An arginine stands out among the leucines, isoleucines and asparagines of this site on the target, bacterial 3-isopropylmalate dehydratase, offering both a charged tip and a long hydrocarbon stem. Facing it is a 66-residue minibinder with two helices.

Target sequence: MALQSEGTAWIFGDDINTDLILPGAAFLLPVEEQVKHCFSANRPGWVDAMRPGDIVVAGENFGLGSARPIGNVFARLGIAGVVAASFNGLGLRNCVNYGVHVLPCPEANEIISDGERITVDWKAGLVRNLCRNGEASGKPLPQALLDIAEAGGVIPVLQAEGLLEDTHES

Starting binder: NPSTPEGRRLYLRELWKEAQPILAFYVDMFKKYLELAPGDKESRKQYDLFKEVLRKVDVTAVEYAQ

Structure prediction before any mutation:
Amino acid sequence: MALQSEGTAWIFGDDINTDLILPGAAFLLPVEEQVKHCFSANRPGWVDAMRPGDIVVAGENFGLGSARPIGNVFARLGIAGVVAASFNGLGLRNCVNYGVHVLPCPEANEIISDGERITVDWKAGLVRNLCRNGEASGKPLPQALLDIAEAGGVIPVLQAEGLLEDTHES
Amino acid sequence: NPSTPEGRRLYLRELWKEAQPILAFYVDMFKKYLELAPGDKESRKQYDLFKEVLRKVDVTAVEYAQ
């Protein structure tokens, strides 16, 4: 999985909660149907306009709310990651556990407008605007969290490190 | 640097610290799903399994935090 991404930036505001990302009524649906509801309340039509590789750019406190699989929805849509001014810890863990990159970067919203092309180096924590000269530096995740995202979740990492036995039984 | 013995211990401590809340989120996700779909036996098996995994990780994470 690449630690550098290029895509269209989609600007969202502060306090983007799990209900906005995956409405509660959709939680029982198969994931292939869940994705059709992503952001349907606050940005109708977005799932038809975005493309795989695109980047969600949000404000403060991204991902607050309940333990819904919003990271799985983003992963299935092909969202490369989320750049936000700050993250709720639940939302951050949700994304990381499904291999969706995250970057806390308070200044990103100052250099990006909705619909612009950007690059993000998730490990270096660098955001660049390809439509204009602009860049911002964020605070990349600690290596343990980057490794968990790269592995597709916490359980594969614990097993690979010999810290958790294989859980399959016959 | 996880390649030295000291670096590896610090890395494992960080890994256990991050693992606990991620597993707690995962277990809570299964719990909330099962409240809405209580007849899903396969998901209940997974919920029970990951609750046990969380319990084991919880104990180990406390040990590494010291």

Whether each change raises or lowers binding is a computed prediction, as is every structure, and none has been checked by experiment. Each mutant is made from the incumbent, the best design so far, and compared with it. All changes are in the binder.

## Position 50

Q: Phe50, in the second helix, rests against target Ile155. What does Phe50Tyr do?

A: Predicted affinity increases, and this mutant becomes the incumbent. Tyr50 keeps the Ile155 contact and forms a hydrogen bond to target Asn97. The likely benefit is a hydroxyl that finds a partner without sacrificing the ring's packing.

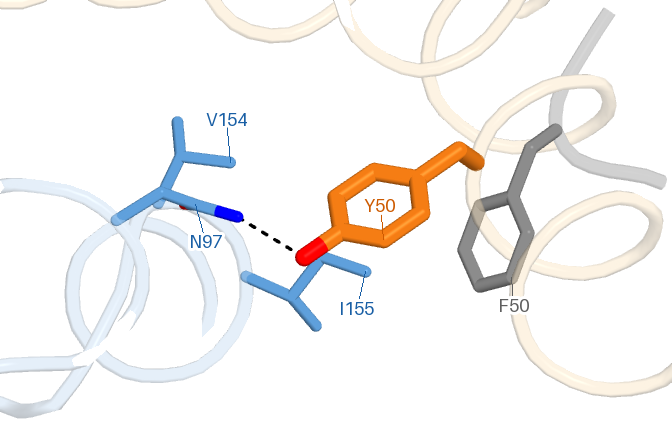
Phe50Tyr, with the old side chain in gray, the new in orange, and target Asn97, Val154 and Ile155 in blue. Each close-up shows one of several predicted models, with close polar atoms joined by dashes; the text goes by what most predictions agree on, which may be fewer bonds.

## Position 33

Q: Tyr33, in the first helix, lies against target Phe27. How does Tyr33Met fare?

A: It is predicted to be advantageous and is carried forward. Met33 touches target Pro69 instead. A flexible, nonpolar chain may fit this patch more easily than a rigid ring.

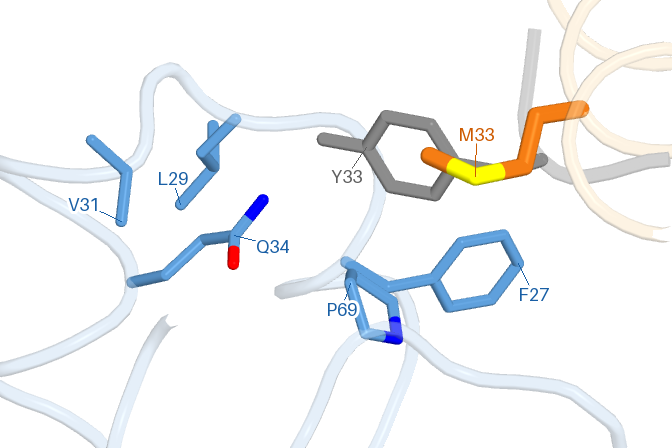
Tyr33Met near target Phe27 and Pro69.

## Position 25

Q: Phe25, in the first helix, contacts target Ala67 and Leu90. What follows from Phe25Asp?

A: Predicted affinity is about the same, so the incumbent stays. Asp25 still touches Leu90 and forms a salt bridge with target Arg93, which may compensate for the lost ring.

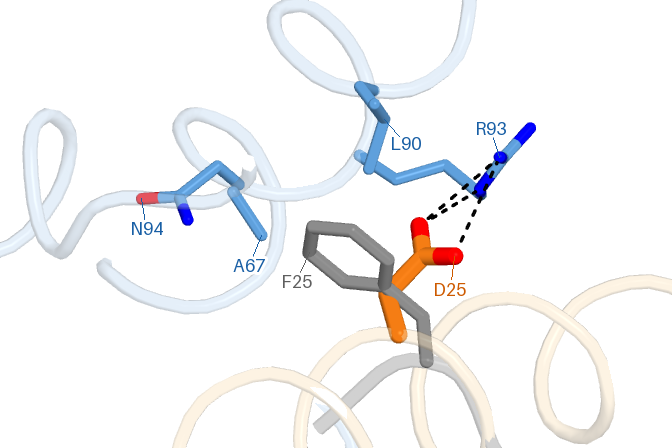
Phe25Asp with target Ala67, Leu90, Arg93 and Asn94.

## Position 12

Q: Leu12, early in the first helix, meets target Leu163. How does Leu12Asn compare?

A: This mutant is a poorer predicted binder and is dropped. Asn12 still reaches Leu163, but a polar amide probably suits that greasy neighbor less well. Binder Leu15 gains contact with target Leu158, while binder Arg8 loses its hydrogen bond to the backbone of target Glu161.

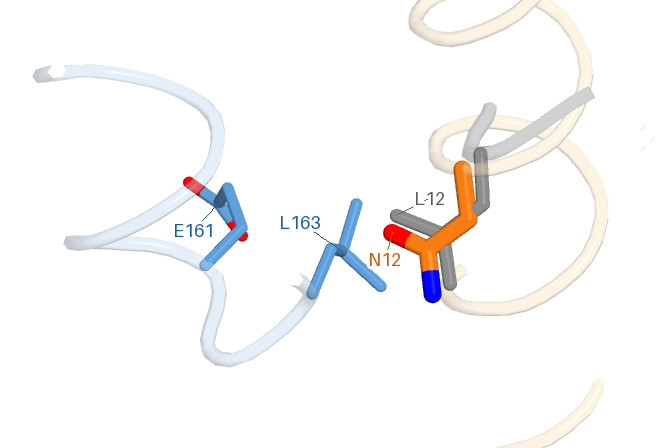
Leu12Asn beside target Glu161 and Leu163.

## Positions 1 and 26

Q: Asn1, at the binder's tip, has no lasting target contact. Tyr26, in the first helix, hydrogen-bonds to target Asn94, including its backbone, and lies against target Asn97 and Tyr98. What does Asn1Ser + Tyr26Met do?

A: The mutant is expected to be a stronger binder and takes over as incumbent. Ser1 hydrogen-bonds to target Glu161. Met26 keeps the Asn97 and Tyr98 contacts without the bonds to Asn94, and binder Phe25 now touches target Arg93. Either the new bond or an easier fit could be responsible, since neither change is tested alone.

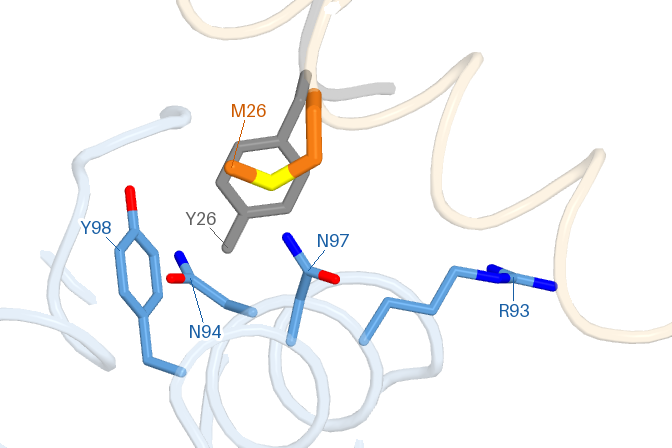
Tyr26Met among target Arg93, Asn94, Asn97 and Tyr98.

## Positions 16 and 25

Q: In the first helix, Trp16 touches target Leu163, and Phe25 now meets target Leu90, Arg93 and Asn94. How does Trp16Leu + Phe25Asp fare?

A: Predicted affinity is higher, and both changes are kept. Leu16 retains the Leu163 contact, while Asp25 touches Leu90 and forms a salt bridge with Arg93. Binder Ala19 reaches target Val154, and binder Met33 leaves target Pro69. The earlier neutral result for Phe25Asp suggests that the smaller Leu16 helps, but that test used a different incumbent.

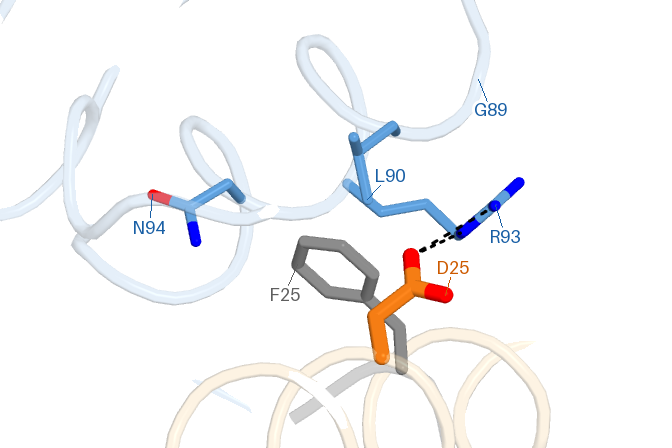
Phe25Asp near target Gly89, Leu90, Arg93 and Asn94.

## Positions 16 and 25 again

Q: Leu16 contacts target Leu163, and Asp25 engages target Leu90 and Arg93. What about Leu16Gly + Asp25Gly?

A: The pair is predicted to be damaging and is discarded. Neither glycine holds a steady target contact, although binder Lys56 gains one with target Leu164. Lost packing and glycine's tendency to loosen helices are both plausible causes, and neither position can be singled out.

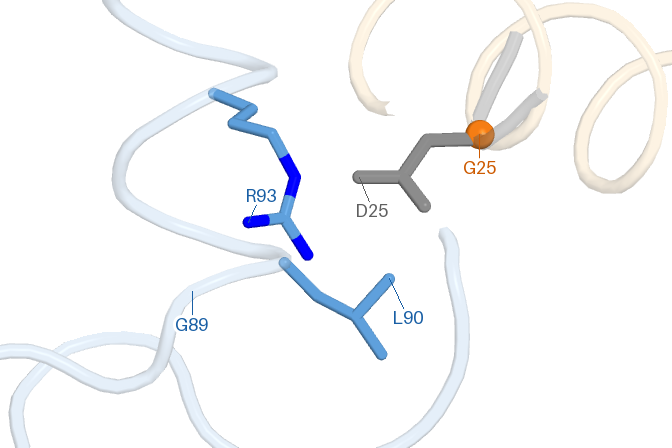
Asp25Gly with target Gly89, Leu90 and Arg93.

## Position 25 again

Q: Asp25 lies on target Leu90 and pairs with target Arg93. What does Asp25Ser do?

A: Predicted affinity hardly moves, and Asp25 stays. Ser25 only grazes those residues, so the salt bridge appears dispensable. Its loss alone is therefore unlikely to explain the glycine mutant.

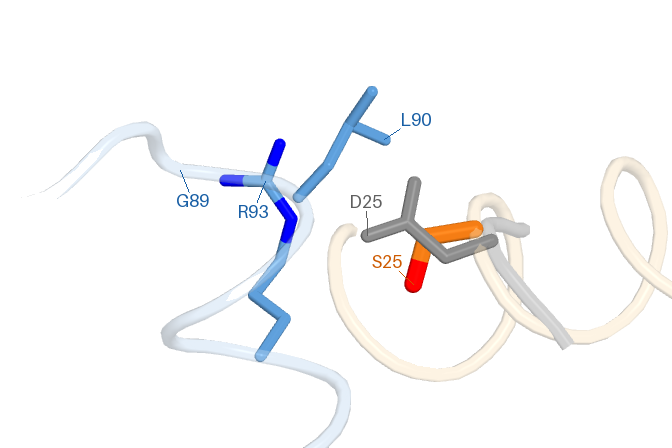
Asp25Ser with target Gly89, Leu90 and Arg93.

## Positions 21 and 60

Q: Pro21, in the first helix, rests on target Arg93, while Thr60, in the second, skims target Leu163. How does Pro21Val + Thr60Leu compare?

A: It is a comparable predicted binder and is not adopted. Val21 keeps the Arg93 contact, and Leu60 still only skims Leu163. Binder Lys56 gains target Leu164 while binder Glu18 loses target Ala144, perhaps an even exchange.

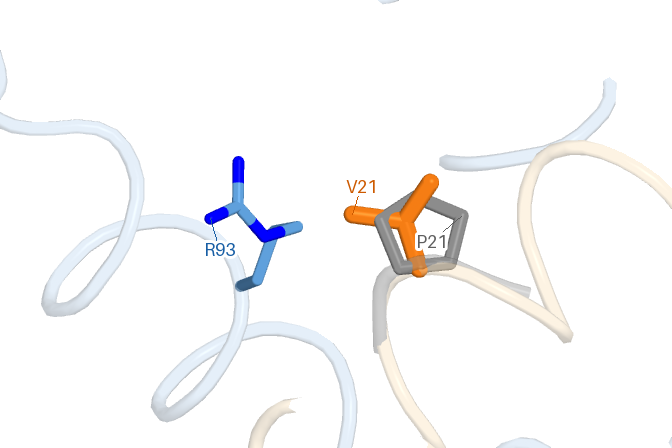
Pro21Val beside target Arg93.

## Position 28

Q: Asp28, in the first helix, has no persistent target contact. What follows from Asp28Ala?

A: The change is predicted to be tolerated, without displacing the incumbent. Ala28 also stays clear of the target, which probably explains why removing the charge matters little.

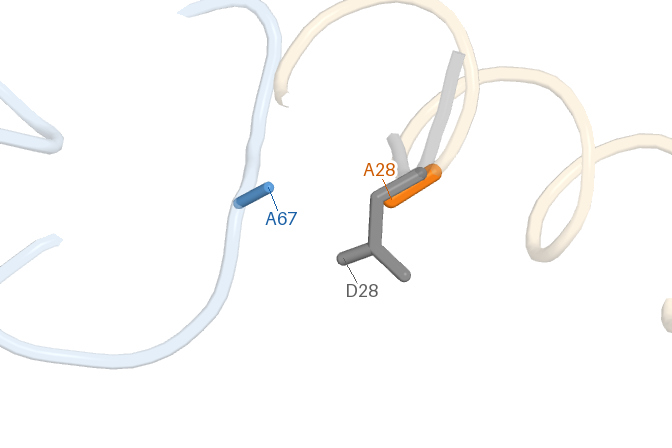
Asp28Ala with target Ala67.

## Position 21

Q: Pro21 sits against target Arg93. How does Pro21Gln fare?

A: Predicted affinity is essentially unchanged, so Pro21 remains. Gln21 only brushes Arg93, suggesting that close packing here is optional. Binder Ala19 trades target Val154 for Leu158, and binder Glu18 loses target Ala144.

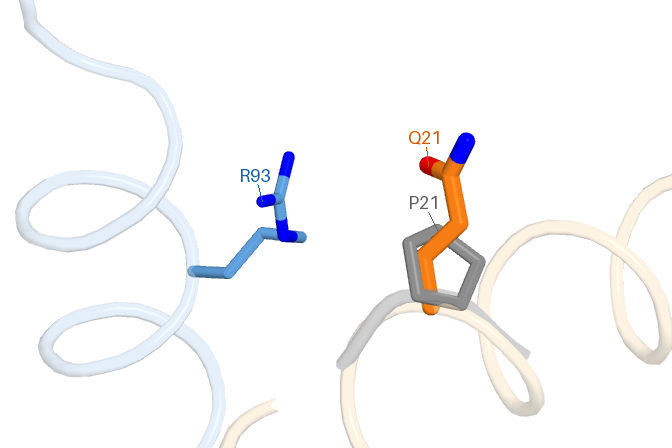
Pro21Gln beside target Arg93.

## Positions 14 and 33

Q: In the first helix, Glu14 grazes target Ala144, and Met33 now rests on target Phe27. What does Glu14Phe + Met33His do?

A: The mutant is expected to bind about as well, and the incumbent stands. Phe14 scarcely reaches Ala144, while His33 touches target Phe27 and Leu28. Phe27 gains binder Met29 but loses binder Leu36, and binder Tyr64 leaves target Leu163. These shifts may cancel out.

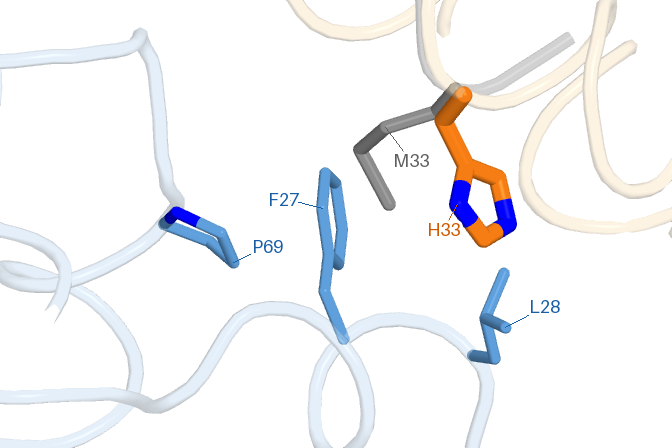
Met33His near target Phe27, Leu28 and Pro69.

## Positions 43 and 60

Q: In the second helix, Ser43 has no regular target partner, and Thr60 lightly touches target Leu163. What about Ser43Ile + Thr60Leu?

A: Predicted affinity stays level, and neither change is kept. Ile43 just reaches target Leu28, Leu60 skims Leu163, and binder Lys56 gains target Leu164. The added nonpolar bulk seems too peripheral to help.

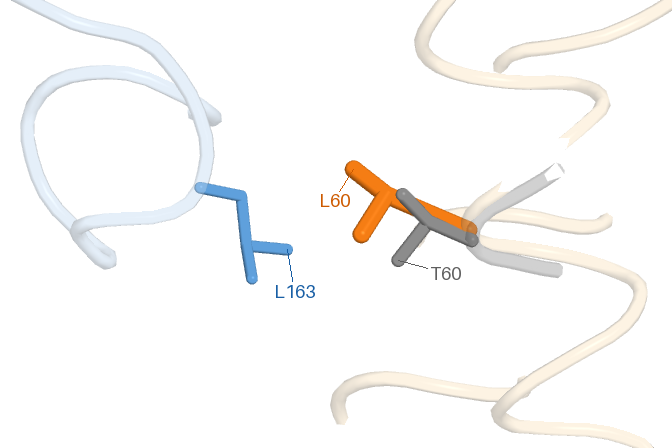
Thr60Leu near target Leu163.

## Position 36

Q: Leu36, late in the first helix, contacts target Phe27 and Leu28. How does Leu36Val compare?

A: It is predicted to be tolerated, though Leu36 stays. The shorter valine keeps only Leu28, suggesting that this position's contact with Phe27 contributes little.

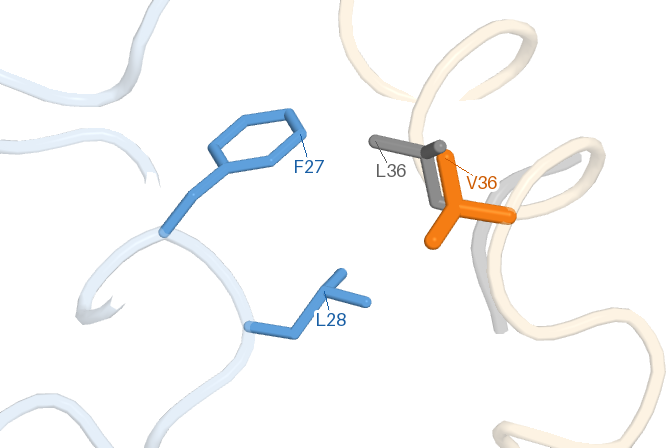
Leu36Val beside target Phe27 and Leu28.

## Position 29

Q: Met29, in the first helix, lies along target loop residues Ala67, Arg68 and Pro69. What does Met29Gln do?

A: The mutant is a similar predicted binder, and the incumbent remains. Gln29 keeps the loop contacts and adds hydrogen bonds to target Asn94 and Tyr98. These may only repay the cost of stripping water from the amide.

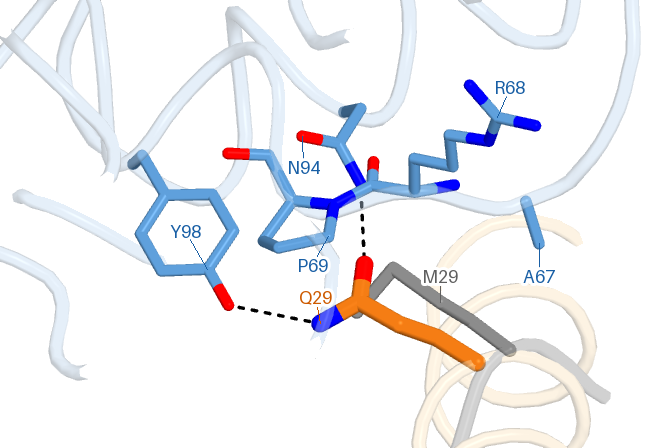
Met29Gln among target Ala67, Arg68, Pro69, Asn94 and Tyr98.

## Position 22

Q: Ile22, midway along the first helix, touches target Arg93, Asn97, Ile148 and Val154. How does Ile22Tyr fare?

A: Predicted affinity decreases, so Ile22 is retained. Tyr22 loses Ile148 but reaches target Val96 and Leu145, and binder Asp25 adds packing against Arg93. Binder Tyr50 loses its hydrogen bond to Asn97, and binder Glu18 leaves target Ala144. The large ring probably crowds a space that suits isoleucine.

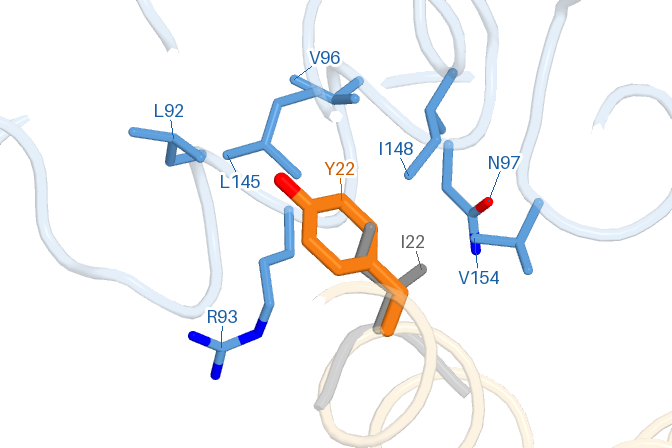
Ile22Tyr among target Arg93, Val96, Asn97, Leu145, Ile148 and Val154.

## The overall best design

The best design carries Asn1Ser + Trp16Leu + Phe25Asp + Tyr26Met + Tyr33Met + Phe50Tyr. It is a far better predicted binder than the start, with a confidently modelled interface.

Final binder: SPSTPEGRRLYLRELLKEAQPILADMVDMFKKMLELAPGDKESRKQYDLYKEVLRKVDVTAVEYAQ

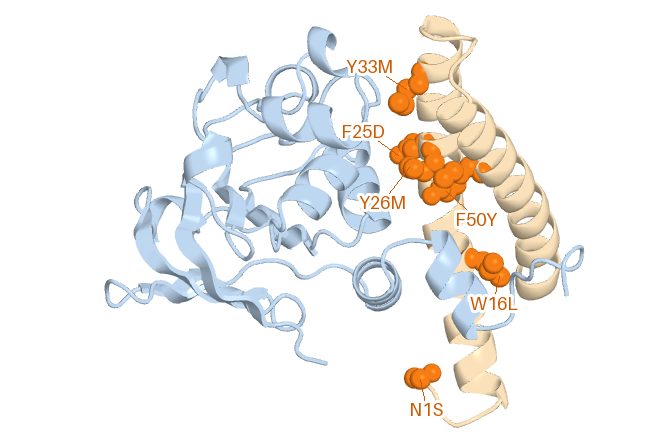
The final complex, with the target pale blue, the binder pale orange and side chains that differ from the start as orange spheres.

## What this target wants

The predictions favor a largely nonpolar face on the first helix. Binder Leu12, Leu15, Leu16, Ala19, Ile22 and Leu23 cover the target patch around Ile148, Val154, Leu158 and Leu163. From the second helix, Tyr50 combines packing with a hydrogen bond to target Asn97. At the edge, binder Arg8 and Tyr11 meet target Glu161 and Asp147 respectively, though neither is varied.

Methionine is favored over tyrosine at binder position 33, while Ser1, Leu16 and Met26 have support only from paired changes. Positions 21, 25, 28, 29 and 36 accept alternatives, and neither a salt bridge to target Arg93 nor extra hydrogen bonds at position 29 raises predicted affinity alone. The predictions argue against a polar asparagine at position 12, a bulky tyrosine at 22, and glycines at 16 and 25 together.